# Side-chain changes in a minibinder against a CheY-like receiver domain

The target is a CheY chemotaxis protein or CheY-like receiver domain from Bacteroidota, with the sequence: MSVNGPIILIDDDADDLYLIRNIMADLNIENELRSFENGHQALDYLLVTVEKPLIIICDINMPLMNGIELRDTIDDNPYLKKKAIPFIFLSTSSNRSLIEQAYGSTIQGFYKKEHNYETFRTHINLIINYWKECLHPNNF

The starting design is a minibinder of 64 residues: PTEEEKIEEIIKRIRIIRAFSRWLKINLKEKAEDLDSGFTRQDAIDYVDEIIKLAEEIKEILKQ

Backbone model:
Amino acid sequence: MSVNGPIILIDDDADDLYLIRNIMADLNIENELRSFENGHQALDYLLVTVEKPLIIICDINMPLMNGIELRDTIDDNPYLKKKAIPFIFLSTSSNRSLIEQAYGSTIQGFYKKEHNYETFRTHINLIINYWKECLHPNNF
Amino acid sequence: PTEEEKIEEIIKRIRIIRAFSRWLKINLKEKAEDLDSGFTRQDAIDYVDEIIKLAEEIKEILKQ
Repeated sequence: MSVNGPIILIDDDADDLYLIRNIMADLNIENELRSFENGHQALDYLLVTVEKPLIIICDINMPLMNGIELRDTIDDNPYLKKKAIPFIFLSTSSNRSLIEQAYGSTIQGFYKKEHNYETFRTHINLIINYWKECLHPNNF
Repeated sequence: PTEEEKIEEIIKRIRIIRAFSRWLKINLKEKAEDLDSGFTRQDAIDYVDEIIKLAEEIKEILKQ
């Protein structure tokens, strides 16, 4: 079961990764955190790992391969698609066009990087605990 | 707390300030390009308030 599996965090900004890591530590989340600075690095890991990740939390606005392109690449790969790992976007942007584009694809959530630390912490906590409680296709 | 621990706590807050500053900048640039961006004046003030809070915490650590 992936409930104890790593959390995949994909974000091109080192300070964003640091902030989210700090929030997870604050929440006493014991899952391993696998951090990647772009979609290609994350894809390479996913293709070879024997680990069963709990979730993927992905920044939308990344250079080279944005978060939507990464999601589409995973959906187009039968091996990765069968893993059925929940895919959640985080975005600094309130851009309506980007939000509408994200919901044109299959996603398990879209959350704003919140301007309030405690609100953002609460959202991260809800996301992680929701998926820890869900029945996962890979669980049995 | 040791001097090294205090420095570590200050650096953590600096990194968070940089993240919030970058997010504020991105949203302000988007608002300048599209007034329907959904980013409000209050959202901008809230970012600034978080940055001020972090800076005040750094100042308090330095006083110790």

The site on the target includes an acidic patch (Asp13, Asp15 and Asp16), the helical surface around Tyr18, Leu19, Tyr117 and Phe120, and two loops, Thr92 to Asn95 and Lys113 to Asn116. The binder's first helix runs across most of this site, while its second helix meets the target's His115 and Asn116.

All structures and binding outcomes here come from computed models of the complex, not from measurement. Each design makes one change to the binder and is compared with the current lead, which is initially the starting design.

## The first helix against the target's loops

For Leu24Phe, the predicted outcome is a gain of affinity. Leu24, in the binder's first helix, has no steady contact with the target, and the phenylalanine only grazes the target's His115. More happens around it: the binder's Ile16, Phe20 and Trp23 gain packing on the target's Tyr117, Asn116 and His115, respectively, while its Asp46 loses both a hydrogen bond and packing with His115. The benefit may therefore be indirect, with the larger ring adjusting how the helix sits. This design becomes the current lead.

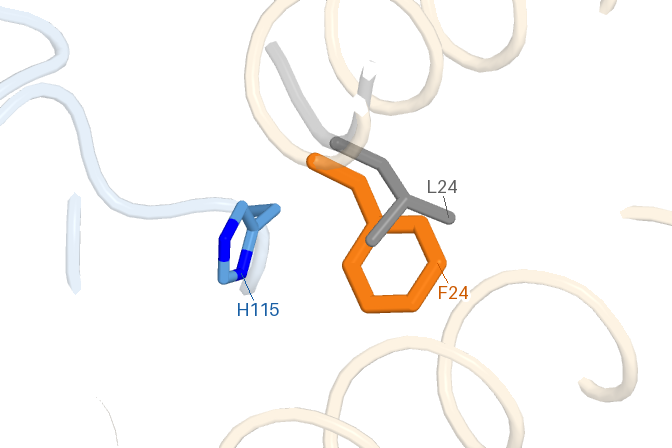
Leu24Phe beside the target's His115, with the old side chain in gray, the new one in orange and target residues in blue. Each close-up shows one of several predicted models, with close polar atoms joined by dashes; the description keeps to bonds found in a majority of the models.

Asn27Met, further along the same helix, is modelled as a probable impairment. In the current lead, Asn27 only brushes the target's Thr92, Lys112 and His115. Methionine packs against Thr92 and Ser93, and the binder's Asp46 returns to His115, but its Phe20 and Glu50 both lose hold of the target's Asn116. The longer side chain may win local contact at the expense of the fit elsewhere, and it is not kept.

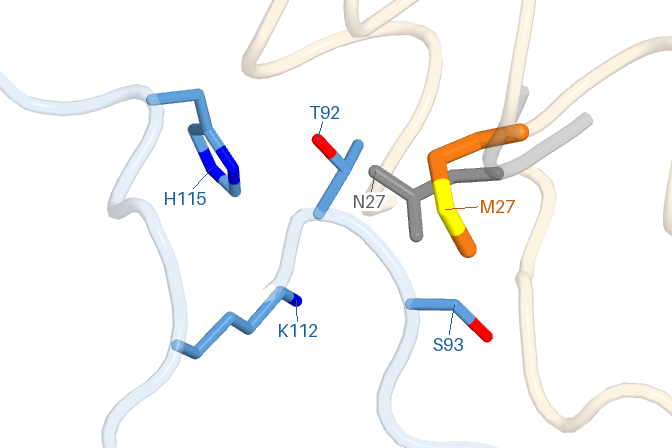
Asn27Met with the target's Thr92, Ser93, Lys112 and His115.

Taken on its own, Asn27Gln appears to disfavor binding in the models. Glutamine retains the amide, and its extra carbon lets it pack on the target's Thr92 and form a hydrogen bond to that residue's backbone. The binder's Asp46 regains its contacts with the target's His115, while its Trp23 loses contact there. Since polar and nonpolar replacements both fall short, length is a plausible common cause, although the contacts do not establish it. Asn27 stays.

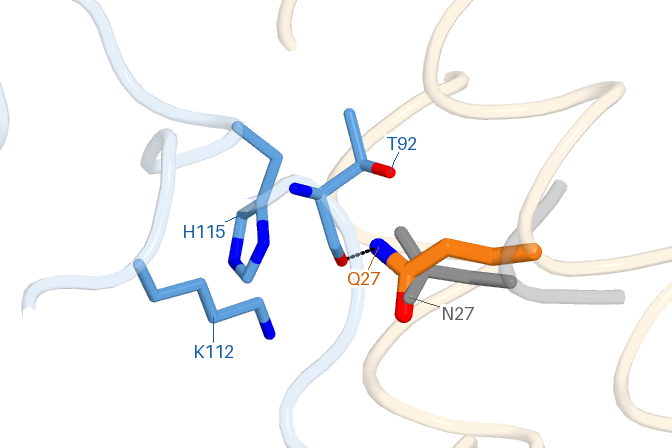
Asn27Gln with the target's Thr92, Lys112 and His115.

The Trp23Glu mutant is predicted to be strongly affinity-reducing. Trp23 lies at the center of the interface, hydrogen bonding to the target's Asp16 and packing on Asp16, Leu19, Thr92, Lys113, Glu114, His115 and Phe120. Glutamate keeps only the packing on Thr92 and Lys113, and it puts a negative charge near Asp16. Trading a hydrogen-bond donor for a repelling carboxylate probably accounts for much of the damage. New contacts elsewhere, including a salt bridge from the binder's Arg22 to the target's Asp12, do not compensate, and the change is discarded.

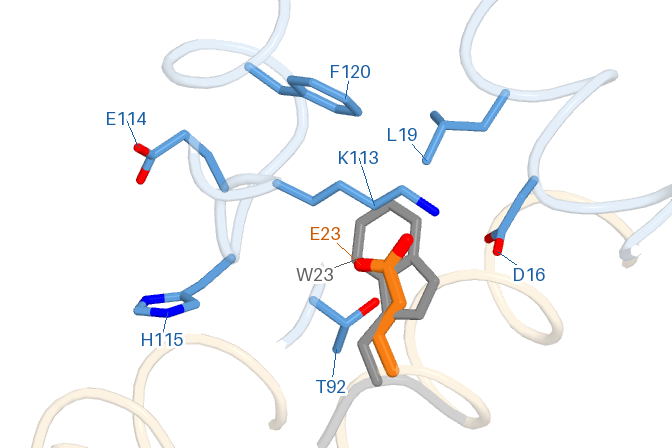
Trp23Glu among the target's Asp16, Leu19, Thr92, Lys113, Glu114, His115 and Phe120.

## The connecting loop and the surface around Tyr18

For Asp34Glu, no change in affinity is predicted. Asp34, in the loop between the binder's helices, makes only glancing contact with the target's Asn95, and glutamate makes no steady contact at all. The charge is conserved and little is at stake, so the current lead stands.

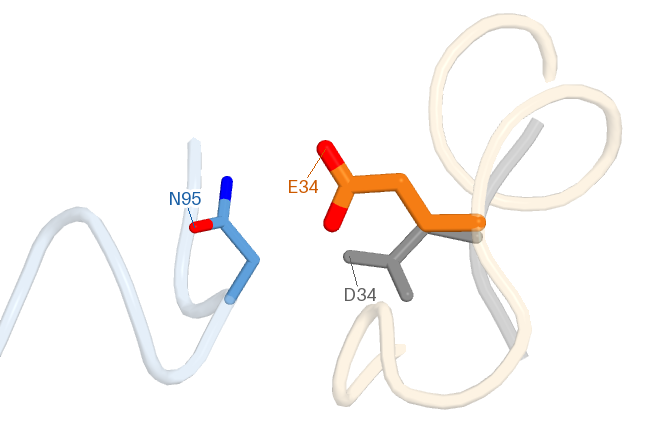
Asp34Glu near the target's Asn95.

Arg15Asn, in the first helix, is a probable wash in the models. Arginine forms a salt bridge with the target's Asp15, donates a hydrogen bond to the backbone of Ala14 and packs on Tyr18. Asparagine keeps only the packing, and the binder's Lys12 and Ile16 lose contact with the target's Tyr18 and Leu19, respectively. The contacts do not explain why this costs so little, though the binder's Arg18 may suffice as a partner for Asp15. Arginine is retained.

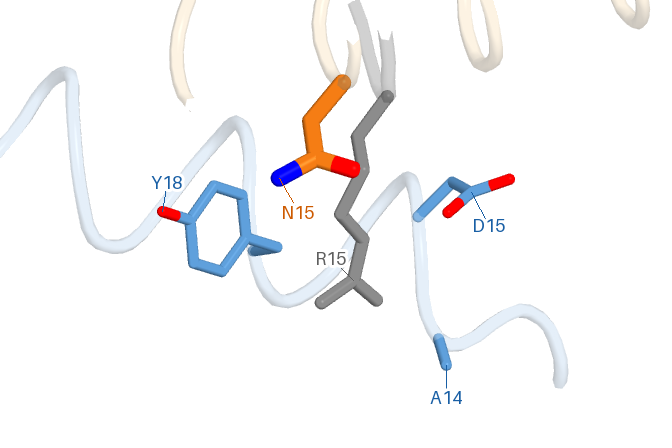
Arg15Asn with the target's Ala14, Asp15 and Tyr18.

By itself, Ile16Phe is expected to favor binding. Isoleucine at this first-helix position packs on the target's Leu19 and Tyr117; phenylalanine keeps both and extends to Tyr18 and Asn22. A broad aromatic ring plausibly covers this leucine and tyrosine surface better than a short, branched side chain. Elsewhere, packing on the target's His115 passes from the binder's Trp23 to its Asp46, and its Glu50 loses a hydrogen bond to the target's Asn116. The design, carrying Phe16 and Phe24, becomes the current lead.

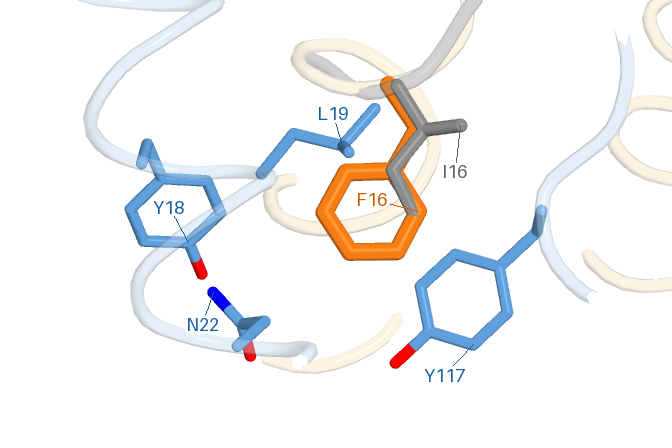
Ile16Phe against the target's Tyr18, Leu19, Asn22 and Tyr117.

## The first helix between Thr92 and the acidic patch

The models class Ile26Glu as affinity-neutral. Isoleucine packs on the target's Thr92, whereas glutamate forms a hydrogen bond with it. Threonine offers both a methyl group and a hydroxyl, which may be why either kind of partner serves. The change is not carried forward.

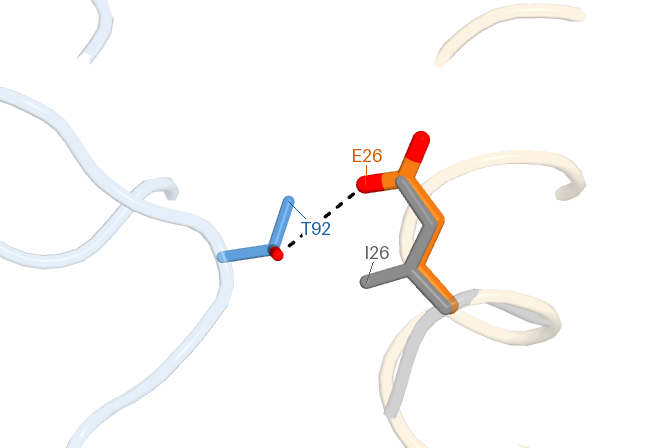
Ile26Glu beside the target's Thr92.

For Trp23His, the prediction is essentially unchanged affinity. Histidine preserves the hydrogen bond to the target's Asp16 and the packing on Asp16, Thr92 and Lys113, but no longer reaches Leu19, Glu114 or Phe120. Set beside the glutamate result, this suggests that a ring able to donate a hydrogen bond to Asp16 matters more than the full bulk of tryptophan. The current lead keeps Trp23.

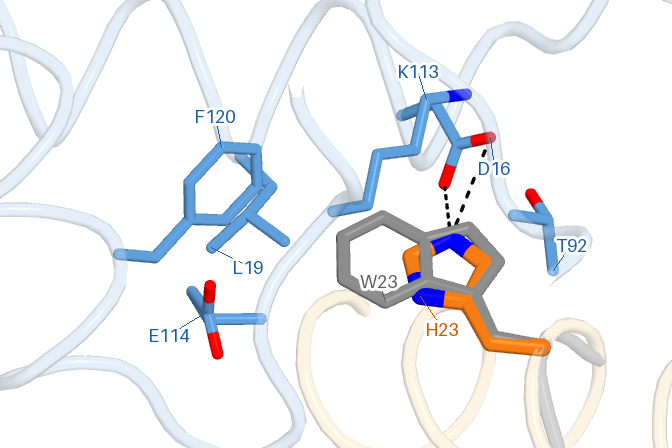
Trp23His among the target's Asp16, Leu19, Thr92, Lys113, Glu114 and Phe120.

Ala19Val probably makes no difference to modelled binding. Alanine packs on the target's Asp15, and valine adds contact with Leu19, while the binder's neighboring Arg18 stops packing on Asp15. There seems to be room for a slightly larger nonpolar group, but no clear reward for it, and alanine remains.

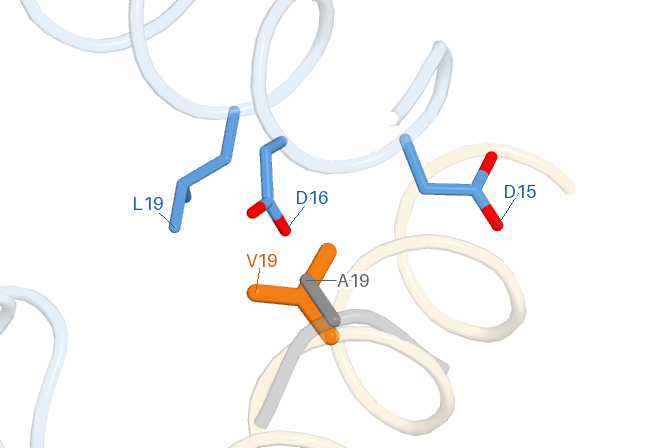
Ala19Val with the target's Asp15, Asp16 and Leu19.

## The second helix

Considered alone, Ile52Leu appears binding-neutral in the prediction. Neither residue at this second-helix position makes steady contact with the target, and the two are alike in size and hydrophobicity. The current lead is unchanged.

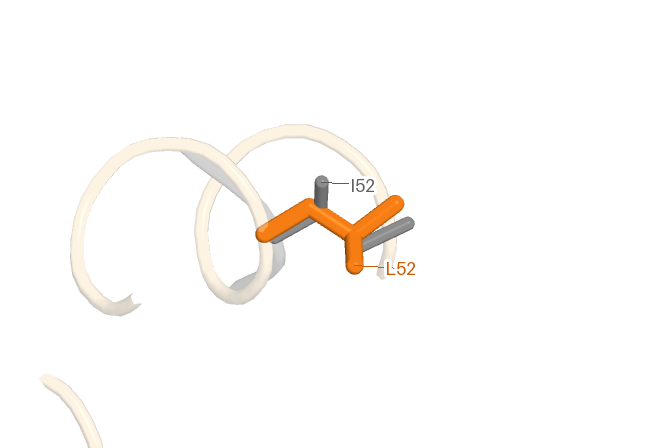
Ile52Leu, with no target residue close enough to be drawn.

The Glu50Ile mutant is computed to be affinity-reducing. Glu50 packs on the target's Asn116 and accepts a hydrogen bond from the backbone of Tyr117. Isoleucine cannot make that bond and merely skims His115. The binder's Phe20 also loses its packing on the target's Asn116 and Tyr117, which suggests that the glutamate helps hold this segment against both helices. Glu50 is kept.

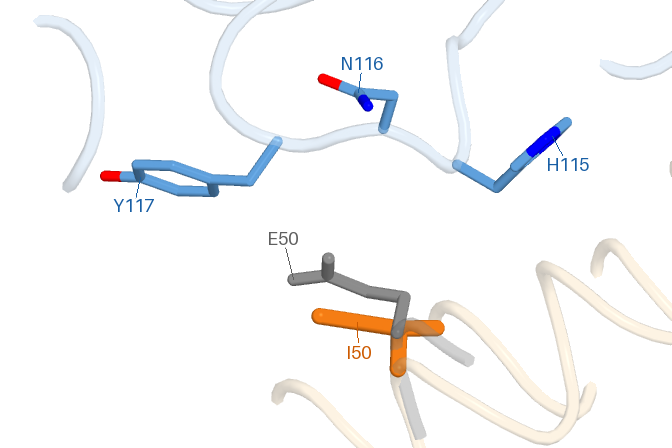
Glu50Ile with the target's His115, Asn116 and Tyr117.

For Tyr47Ser, the expected outcome is no change in affinity. Tyrosine packs on the target's His115, and serine both packs on it and forms a hydrogen bond with it. The binder's Asn27 and Phe39 also gain contact with His115, while its Asp46 loses contact. At the target's Asn116, the binder's Glu50 gains a hydrogen bond and its Phe20 loses packing. These exchanges seem to cancel, and Tyr47 stays.

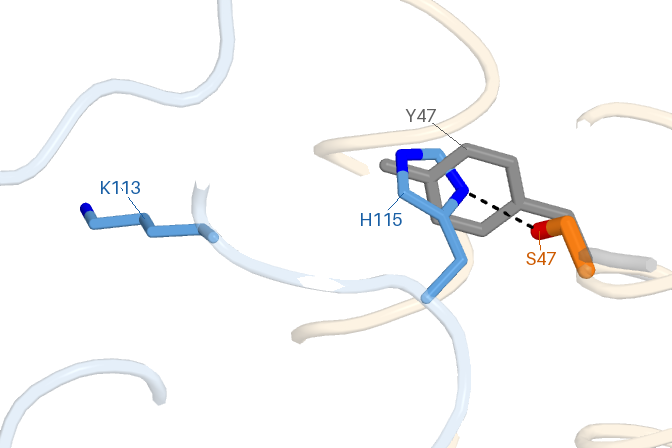
Tyr47Ser with the target's Lys113 and His115.

Glu56Asn is predicted to be a wash. It removes a negative charge from the second helix, but neither side chain engages the target steadily, so the lack of effect is unsurprising. It is not adopted.

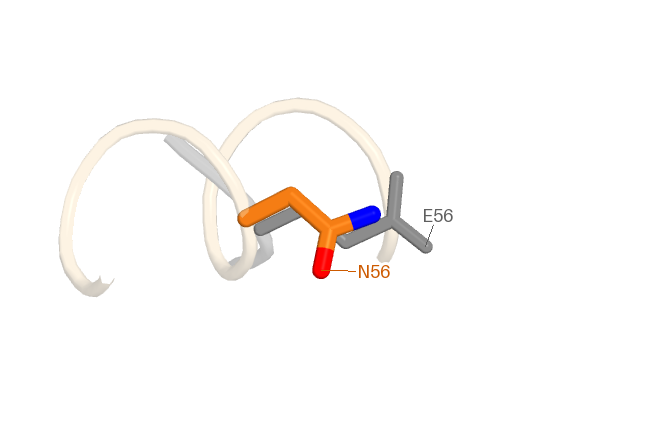
Glu56Asn, with no target residue near enough to be shown.

## The connecting loop and the pocket at Asp16

In isolation, Ser37Thr appears to leave modelled binding about where it was. Serine, in the binder's loop, lightly touches the target's Ser94 and Asn95. Threonine packs on Asn95 and makes a backbone hydrogen bond to Ser94, and the binder's Asn27, Glu30 and Asp36 gain contacts with the target's Lys112, Ser93 and Arg96, respectively. Why these additions bring no benefit is unclear from the contacts. Serine is retained.

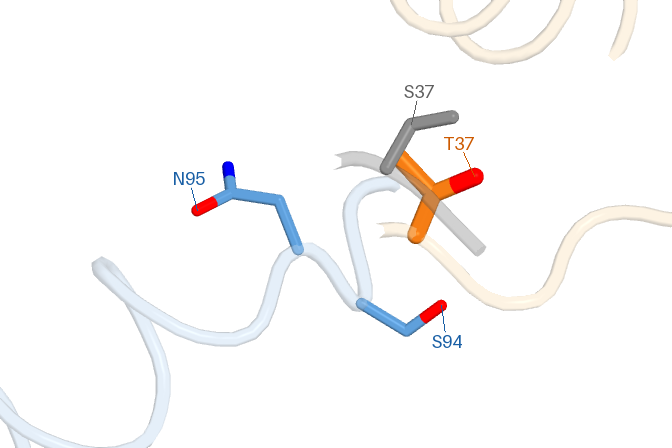
Ser37Thr beside the target's Ser94 and Asn95.

Trp23Asp is classed as affinity-reducing by the models. Aspartate packs on and hydrogen bonds to the target's Thr92, but gives up the rest of tryptophan's contacts and places a like charge near Asp16. As with glutamate, the binder's Ala19 gains packing on the target's Leu19 and its Arg22 pairs with the target's Asp12, without making up the loss. Both acids are unfavorable where histidine is tolerated, which points to charge and the lost bond to Asp16 as likely causes. Trp23 remains.

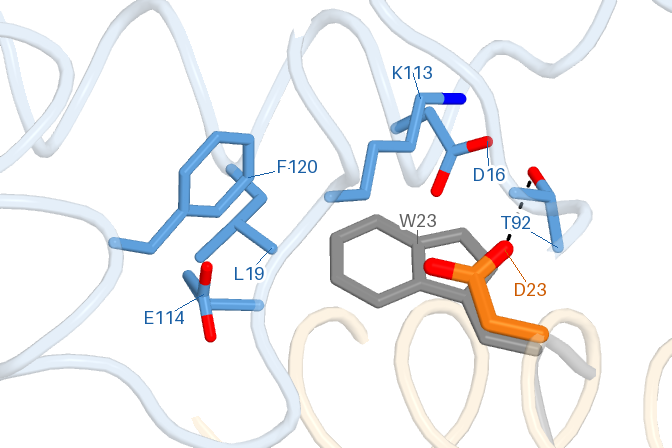
Trp23Asp among the target's Asp16, Leu19, Thr92, Lys113, Glu114 and Phe120.

For Leu35Ala, the computed outcome is no appreciable change in affinity. This loop position has no steady contact with the target before or after, so trimming it removes nothing from the interface. The current lead stands.

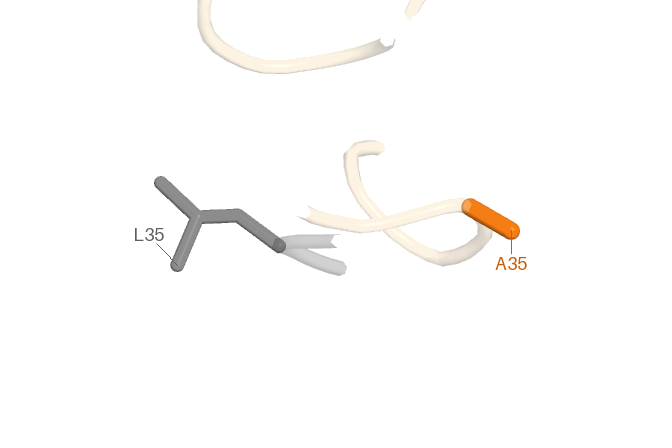
Leu35Ala, with the old binder laid onto the new pose and no target residue close enough to be drawn.

## The interface as a whole

The best design carries Leu24Phe and Ile16Phe. It is predicted to bind far better than the starting design, and its interface is modelled with confidence. Its sequence is: PTEEEKIEEIIKRIRFIRAFSRWFKINLKEKAEDLDSGFTRQDAIDYVDEIIKLAEEIKEILKQ

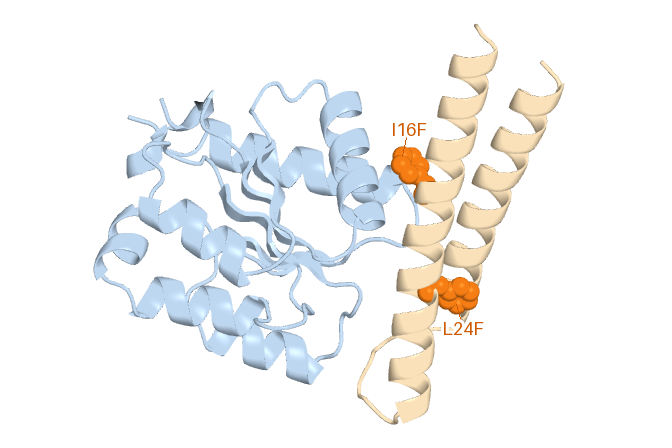
The final complex, with the target in pale blue, the binder in pale orange and the side chains that differ from the start as orange spheres.

The predictions favor an aromatic face on the binder's first helix. Phe16 covers the target's Tyr18, Leu19, Asn22 and Tyr117, Phe24 seems to help indirectly, and Phe20, never itself changed, packs on the target's Leu19 and His115 to Tyr117. Binder position 23 is best served by a ring that can donate a hydrogen bond to the target's Asp16, either tryptophan or histidine. On the second helix, the models prefer glutamate at position 50, where it can accept a hydrogen bond from the backbone of the target's Tyr117.

The binder's Arg15, Arg18 and Arg22 complement the target's acidic patch, although Arg15 appears dispensable. Binder positions 19, 26 and 47 tolerate the alternatives tried, as do the sampled loop and noncontacting positions, so added contacts alone need not raise predicted affinity. The predictions argue against an acid at position 23 above all, and also against lengthening Asn27 to methionine or glutamine and replacing Glu50 with a nonpolar residue such as isoleucine.